# Fitting a minibinder to a cupin

How does a small helical protein hold on to a site that mixes oily surfaces with charges? Our target, a cupin from Pseudomonadota, posed that problem. Its strands and loops presented aromatic rings and prolines alongside acidic and basic side chains, and covering polar groups is costly unless they receive new partners in exchange for water.

The target sequence was: MKIKKFNDAEQYEAPNHQNCHSVRLAGFEEYGPENFWVGHSQFLPGGGAGPDTSPLEKVYVISRGSLTIRVDGEEKIAHEGDTVFIPGNKEREIRNETNDTVMMLVVMPYPPSSK

Our starting point was this 94-residue minibinder: DDDEEDEEEEADIEDAGKGPNGPARKAVARASRRAIRRTKRNAKSMNKAEQKEAAEALDALIDRLEDLGANTPGSRKVINDLQIMVIILYYSPV

This is the structural model for those sequences.
């Protein structure tokens, strides 16, 4: 069993996201998950990610606030405690359209082996 | 900061050179660190096609390290850092 302290998590930046602070909570490390990794993102008001498309599916878990999510033209709001599934190869955009910080977990598989 | 990170990277590269295939694996580990730095420098100016091509080049380095027996802590750290760069660059990690 391993406990990682939140403040020890490594920050990462991704293309095409705004007013976002992301850290990697688990994965890409010795003694970590073998099949998936977990990130944590904070979005300031007006912040978000996309539009963008990824071949990898992802799951969001909203841990604070409410996040506006658009997938292939359909728009919905996910609230604290909600889980969002984003299929692979679907264009998505996410935006914090509130006056508070939004926090969410992102769970994704590792990229496939290129063998 | 950068100097300390370079020393940790060099220690990982040196550790990757231990055991069978060590010299070849060390050379690939060093090339991998150069590729990660180049990709970080250029990432903001890449379009999606360029991101895909760069991610494929990083994947090829992963495959070479695995083929050379990436079984030391240093070699596994290099593979992990390559994989992180691939997902950040092309797979939309948010």
């Amino acid at each position: 069993m391993k406990i990682k302290k939140f403040n020890d998590a490594e920050q990462y930046e991704a293309p095409n996201h705004q007013n976002c602070h992301s850290v990697r909570l688990a994965g890409f490390e010795e003694y970590g998950p073998e099949n998936f990794w977990v990130g944590h993102s904070q979005f300031l008001p007006g912040g978000g990610a996309g539009p963008d498309t990824s071949p990898l599916e992802k799951v969001y878990v909203i841990s604070r606030g409410s996040l506006t999510i658009r997938v292939d033209g359909e728009e919905k709001i996910a609230h604290e405690g909600d889980t969002v599934f984003i299929p692979g190869n679907k264009e998505r955009e996410i935006r914090n359209e509130t006056n508070d910080t939004v926090m969410m977990l992102v769970v994704m598989p590792y990229p496939p082996s290129s063998k | 900061d950068d100097d300390e990170e370079d020393e940790e990277e060099e220690a990982d590269i040196e550790d990757a050179g231990k055991g069978p295939n060590g010299p070849a694996r060390k050379a690939v580990a060093r090339a991998s660190r150069r590729a990660i730095r180049r990709t970080k420098r250029n990432a903001k100016s890449m379009n999606k096609a360029e991101q895909k091509e760069a991610a494929e080049a990083l994947d090829a380095l992963i495959d070479r390290l695995e083929d050379l027996g990436a079984n030391t802590p240093g070699s596994r750290k290099v593979i992990n850092d390559l994989q992180i760069m691939v997902i950040i660059l092309y797979y939309s990690p948010v």

Every structure and every verdict on binding came from prediction, with nothing measured.

In the starting model, the binder's fourth helix lay against target Phe28 and Pro111, while its terminal loop, Tyr91 to Val94, reached toward the target's strands. Its third helix added polar contacts. Each trial was built on the running best and compared with it.

## 1. P93N

With P93N, the starting design was predicted to remain by far the better binder, so we kept it. Binder Pro93 had nestled against target Tyr12, Ala14 and Trp37, with a backbone hydrogen bond to Tyr12. The variant could not be placed reliably. Proline offers a nonpolar ring and a restrained backbone, and asparagine probably gave up both advantages.

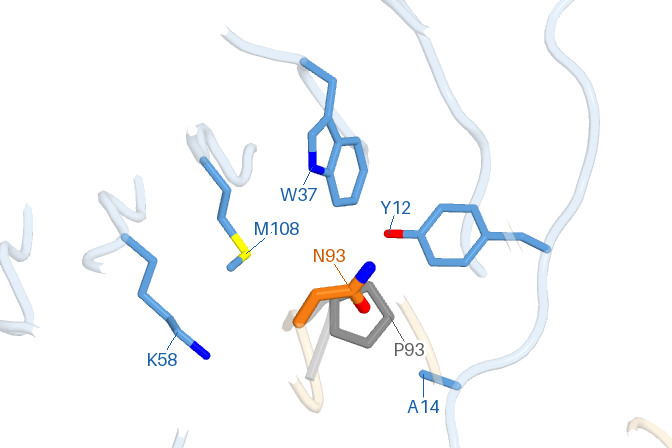
P93N near target Tyr12, Ala14 and Trp37, with the old side chain gray, the new one orange and target residues blue. Only one of the repeated predictions is pictured each time, with dashes for its possible hydrogen bonds; a bond that most other predictions lack is treated as absent in the text.

## 2. Q83M/I84V/P93F

The modelled interface after Q83M/I84V/P93F was plausibly far less stable, and the starting design stayed. Binder Gln83 and Ile84 had rested on target Phe28, with Ile84 also meeting target Arg24. No trustworthy arrangement emerged for the variant. Losing the proline again was a reasonable suspect, but the substitutions could not be judged separately.

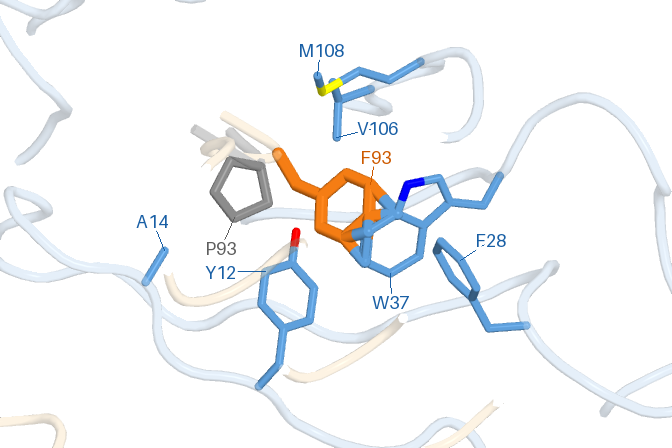
P93F beside target Tyr12, Ala14 and Trp37.

## 3. L89V

For L89V, the predicted change in binding was an increase, and this variant became the running best. Binder Leu89, on the fourth helix, had only grazed target Pro15, and valine made no persistent contact with the target. The contacts did not explain the gain.

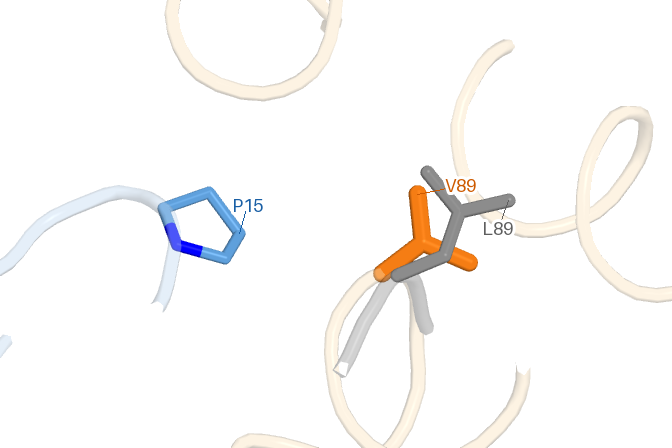
L89V with target Pro15.

## 4. S92H

In the model, S92H appeared to leave the binder far worse at binding, and we set it aside. In the terminal loop, binder Ser92 had hydrogen-bonded to target Asp52. Histidine kept the backbone bond to target Lys58 but merely leaned against Asp52. Its ring may have been too bulky to arrange a good polar contact there.

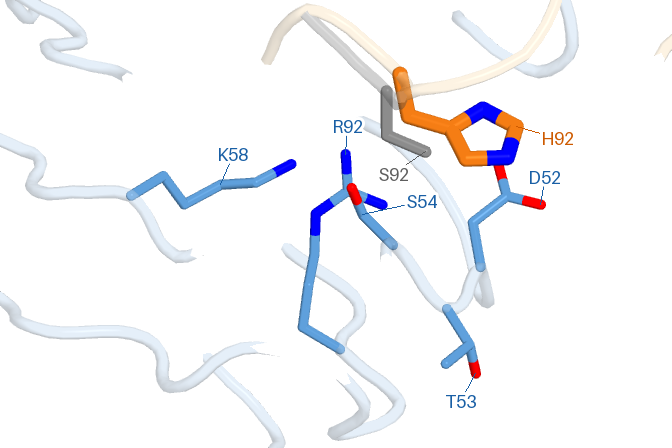
S92H among target Asp52, Ser54 and Lys58.

## 5. D67N/N80H/S92D

With D67N/N80H/S92D, the running best was roughly matched in predicted binding and kept its place. Binder Asn67 lost the aspartate's salt bridge to target Lys115, while binder His80 extended its contact from target Phe28 to Glu29 and Glu30. Binder Asp92 formed salt bridges with target Lys58 and Arg92, but traded the hydrogen bond to target Asp52 for a close approach of negative charges. Gains and losses may have cancelled.

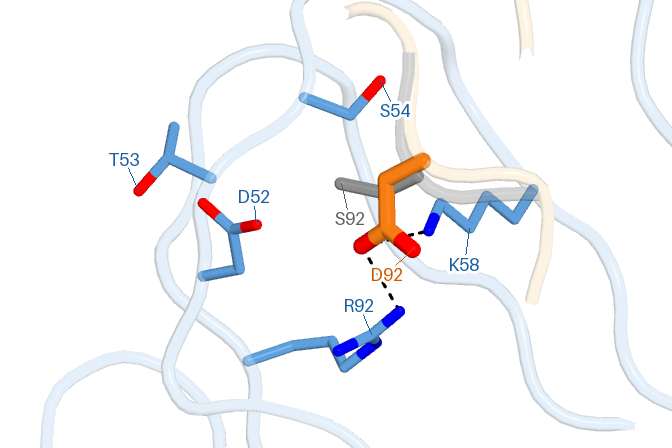
S92D with target Asp52, Lys58 and Arg92.

## 6. V94Q

After V94Q, the computed interface looked far less stable, so valine stayed. Val94, the binder's last residue, had touched target Phe43 and Ala49 while its backbone hydrogen-bonded to target Lys58, Tyr60 and Arg92. The glutamine variant had no dependable placement. A longer, polar side chain presumably fitted poorly where a compact hydrocarbon had sat.

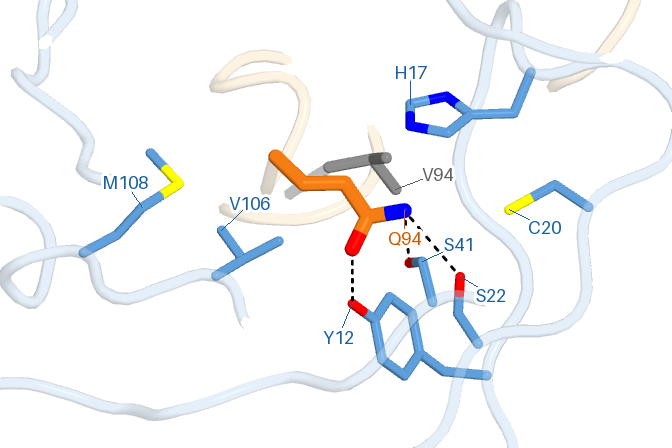
V94Q near target Tyr12, His17, Ser22 and Ser41.

## 7. I84E/I87L/S92N

Predicted binding rose with I84E/I87L/S92N, and all three substitutions joined L89V in the running best. Binder Glu84 still lay against target Arg24 and Phe28, and added a salt bridge to that arginine. Binder Leu87 met target Phe28, Trp37 and Pro111, as isoleucine had.

Binder Asn92 exchanged serine's hydrogen bond to target Asp52 for one to the backbone of target Thr53, and settled against Asp52 and Ser54. Either new polar pairing could have helped, but this trial isolated neither.

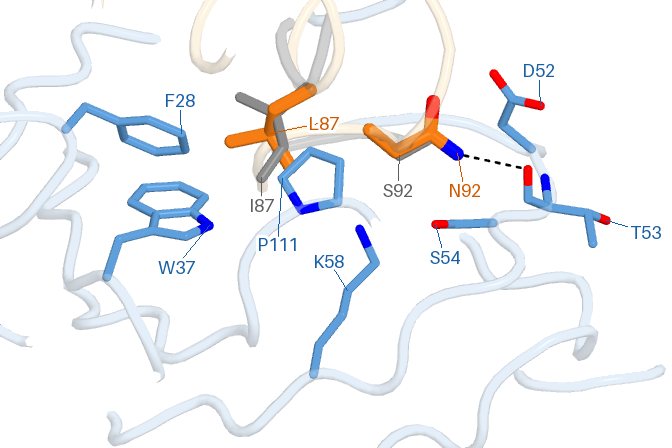
S92N and I87L with target Phe28, Trp37, Asp52, Thr53 and Pro111.

## 8. D67E

D67E appeared to leave modelled binding no better or worse, and we retained aspartate. On the third helix, binder Asp67 had formed a salt bridge with target Lys115. Glutamate carried the same charge but found no lasting partner. That bridge probably contributed little, as is common for ion pairs competing with water.

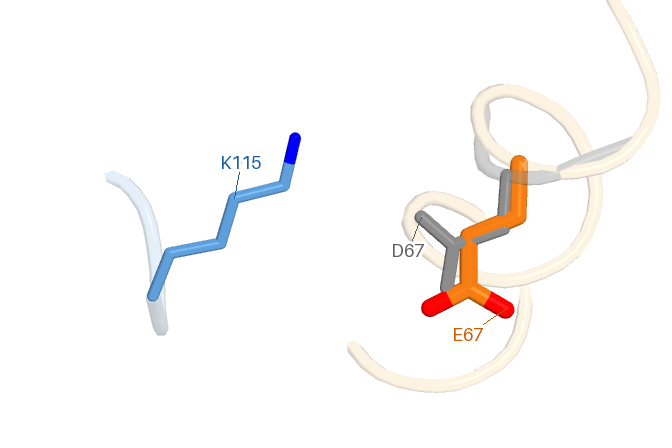
D67E with target Lys115.

## 9. A35L/N80R/N92S

A35L/N80R/N92S was predicted to roughly match the running best and was not adopted. Binder position 35, on the second helix, had no regular target contact before or after. Binder Arg80 gained a salt bridge to target Glu30, but binder Arg76 lost its packing there, suggesting competition for one partner. Binder Ser92 recovered its hydrogen bond to target Asp52 in place of asparagine's bond to Thr53.

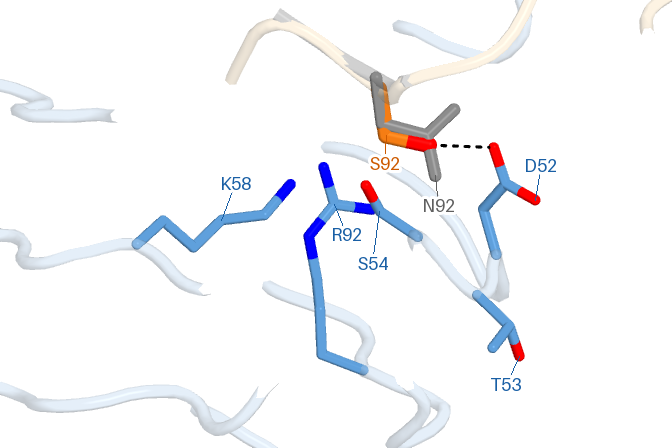
N92S beside target Asp52, Thr53 and Lys58.

## 10. K48Y

The predicted interface after K48Y was plausibly much less stable, and lysine stayed. From the third helix, binder Lys48 had made a salt bridge to target Asp52 and a hydrogen bond to the backbone of target Thr53. With tyrosine, the binder's position became uncertain. A neutral ring could not reproduce that charge pairing, which may have anchored this target loop.

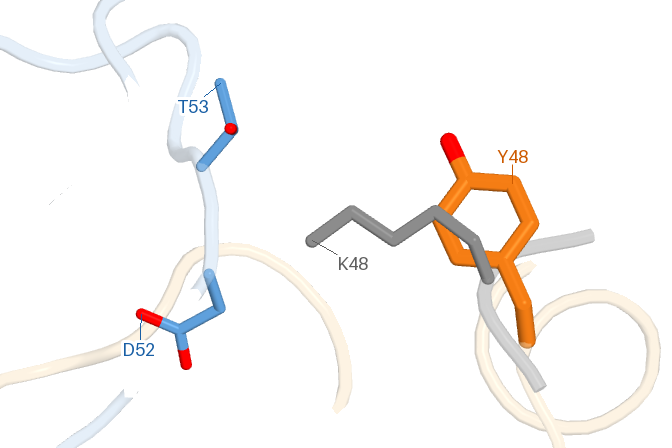
K48Y with target Asp52 and Thr53.

## 11. N92Y

For N92Y, the computed change in binding was a large decrease, so we kept asparagine. Binder Tyr92 lay against target Pro15, having lost asparagine's contacts with target Asp52, Thr53 and Ser54, and even the backbone bond to Lys58. Together with the histidine result, this suggested that the position suited small polar side chains better than rings.

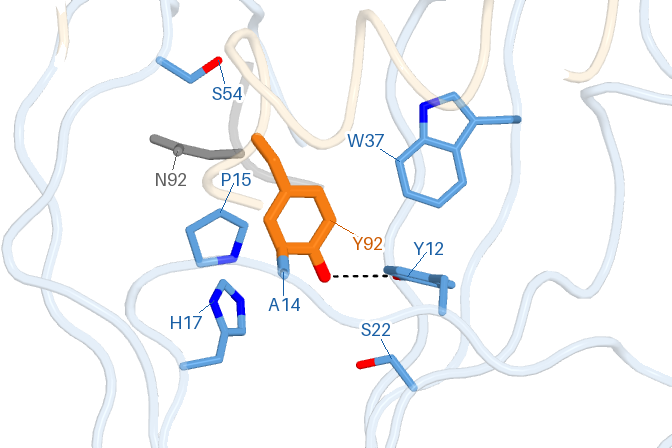
N92Y near target Tyr12, Pro15 and Ser54.

## 12. Y91R

In the model, Y91R appeared to make a much poorer binder, and it was dropped. Binder Tyr91 had covered target Pro55, Leu56, Pro111 and Pro112, with a backbone hydrogen bond to target Ser54. The arginine variant gave no convincing complex. Aromatic rings stack well against prolines, and a flexible, charged chain was probably a poor replacement on that nonpolar patch.

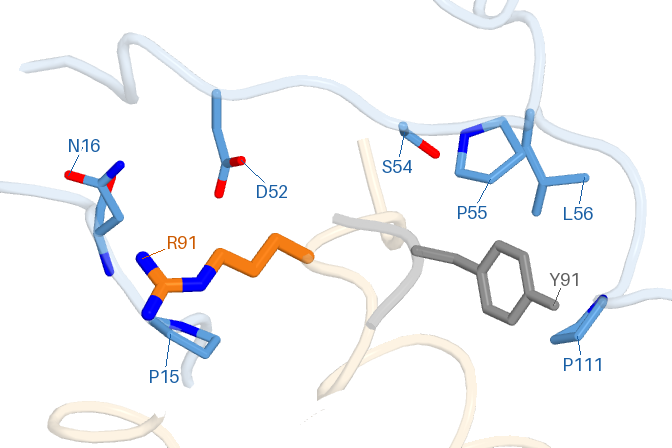
Y91R laid onto the earlier design's pose, with target Pro55, Leu56 and Pro111.

## 13. N80D

With N80D, the running best was about equalled in predicted binding and remained unchanged. Binder Asp80 rested on target Phe28 and Glu29 just as asparagine had, although binder Arg76 lost its packing against target Glu30. The similar shape apparently sufficed, despite a new negative charge beside an acidic loop.

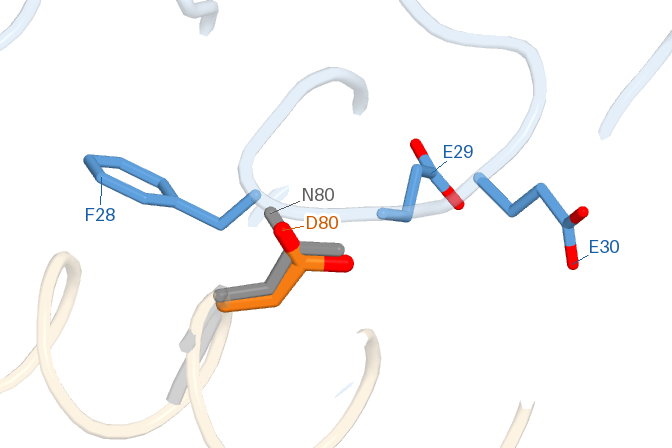
N80D alongside target Phe28, Glu29 and Glu30.

## 14. Q83F/L87F/I88N

After Q83F/L87F/I88N, the modelled interface seemed far less stable, and none of these went forward. Binder Gln83 and Leu87 had shared target Phe28, with Leu87 also reaching target Trp37 and Pro111. Binder Ile88 had just brushed target Tyr12, Glu13 and Pro15. The variant's placement was unreliable. Large rings on neighbouring helical turns might have crowded the target, though the polar substitution could also have mattered.

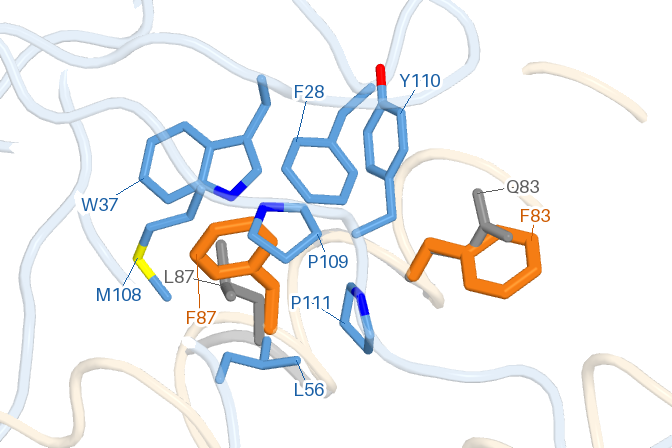
L87F and Q83F laid onto the earlier design's pose, with target Phe28, Trp37 and Pro111.

## 15. Y91I

Predicted binding fell sharply with Y91I, and tyrosine stayed. The model could not settle on a bound arrangement to replace the one in which binder Tyr91 spanned target Pro55, Leu56, Pro111 and Pro112. Since isoleucine fared poorly, as arginine had, hydrophobicity alone seemed insufficient. The patch probably favored tyrosine's broad, flat shape.

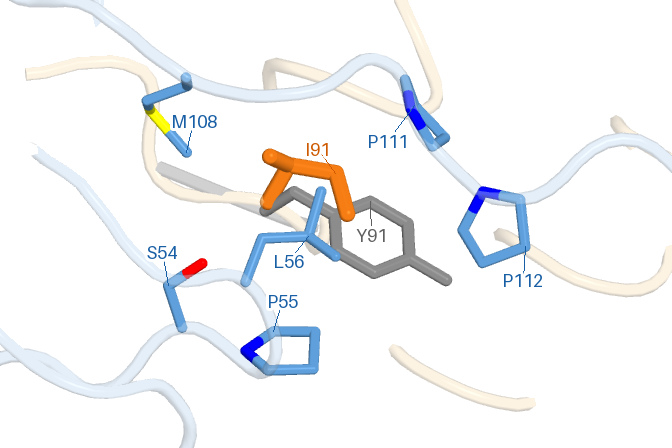
Y91I among target Pro55, Leu56, Pro111 and Pro112.

## 16. N80M/I88L/N92Y

N80M/I88L/N92Y appeared to leave modelled binding far worse, and the running best stood. Binder Asn80 had met target Phe28 and Glu29, binder Ile88 had made only glancing contacts, and binder Asn92 had engaged the target loop around Thr53. The new contacts could not be read with confidence. N92Y had been very damaging alone and could have accounted for this result, so we learned little about its companions.

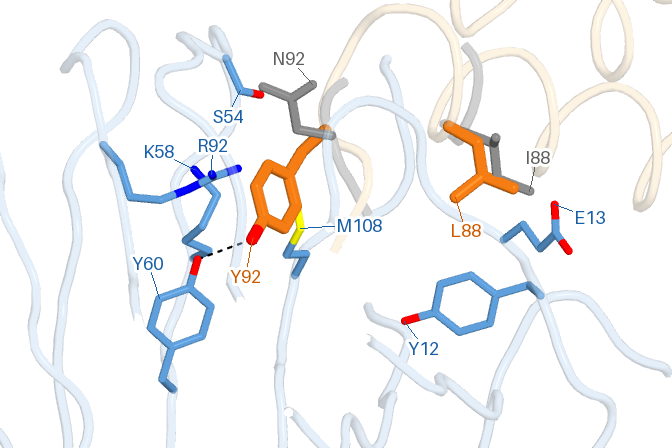
N92Y and I88L with target Tyr12, Glu13, Ser54 and Lys58.

## 17. V94D

Against V94D, the running best was predicted to be much the better binder, and we kept it. Binder Asp94 hydrogen-bonded to target Tyr12, Ser22 and Ser41 and touched His17 and Val106. However, it lost valine's packing on target Phe43 and the backbone bond to target Lys58, while binder Pro93 lost its bond to target Tyr12. The new hydrogen bonds probably could not repay those losses and the cost of stripping water from a charge.

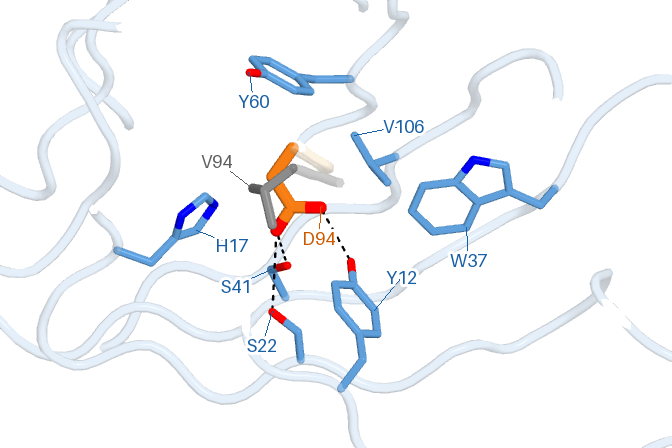
V94D with target Tyr12, Ser22, Ser41 and Val106.

## 18. L87A

The computed interface after L87A was plausibly more stable, and this variant became the running best. Binder Ala87 kept contact with target Phe28 and Pro111 but no longer reached Trp37. Meanwhile, binder Glu84 came close to the like-charged target Glu10. Neither change explained an improvement. Perhaps alanine, small and favorable in helices, let the fourth helix sit more comfortably.

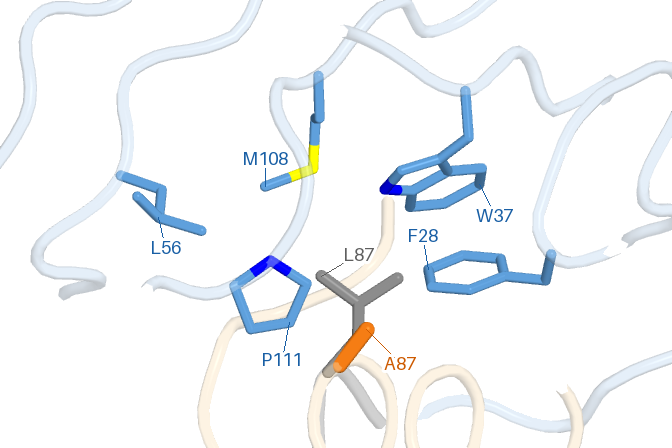
L87A beside target Phe28, Trp37 and Pro111.

## 19. E66Q/E84D/Y91E

For E66Q/E84D/Y91E, the predicted change in binding was a steep decrease, and the set was discarded. Binder Glu66 had scarcely reached target Lys115, binder Glu84 had paired with target Arg24, and binder Tyr91 had covered the proline-rich patch. No reliable complex emerged. Losing tyrosine fitted the earlier results at that position, although shortening the acid at 84 might also have hurt.

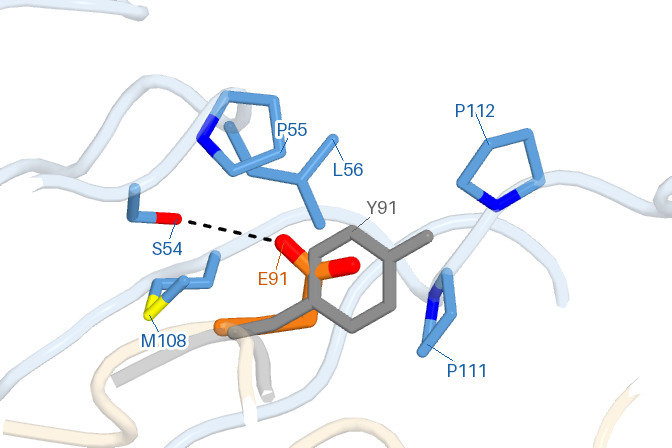
Y91E near target Pro55, Leu56, Pro111 and Pro112.

## What this target asked of a binder

The best design overall came from trial 18 and carried I84E/L87A/L89V/S92N. Its predicted binding ranked far above that of the start, and its interface was modelled with confidence.

Its sequence was: DDDEEDEEEEADIEDAGKGPNGPARKAVARASRRAIRRTKRNAKSMNKAEQKEAAEALDALIDRLEDLGANTPGSRKVINDLQEMVAIVYYNPV

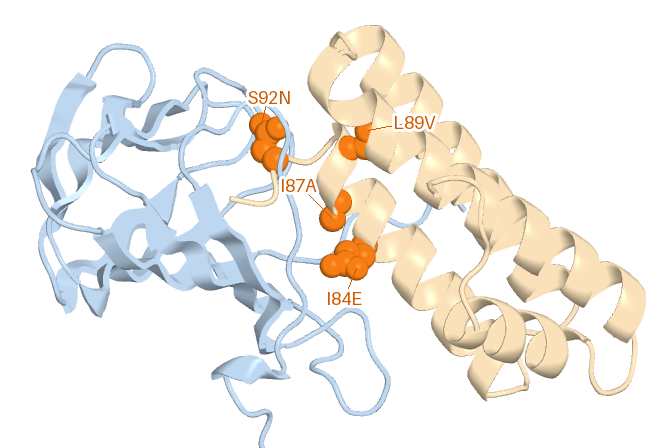
The whole final complex, with the target pale blue, the binder pale orange and side chains that differ from the start as orange spheres.

The predictions were especially demanding about the binder's terminal loop. They favored tyrosine at 91 against the target's prolines, a small polar residue such as asparagine or serine at 92, proline at 93 against target Tyr12 and Trp37, and compact, nonpolar valine at 94. These side chains probably also positioned the loop's backbone for its hydrogen bonds.

On the binder's helices, the predictions favored Lys48 opposite target Asp52, alanine over leucine at 87, and valine over leucine at 89. Binder Glu84 suited target Arg24 chemically, although its benefit was never isolated. Binder positions 67 and 80 accepted several polar or charged residues with little net effect.

The choices to avoid, by these predictions, were rings at binder position 92, polar replacements for its Val94, and the loss of its Lys48, Tyr91 or Pro93.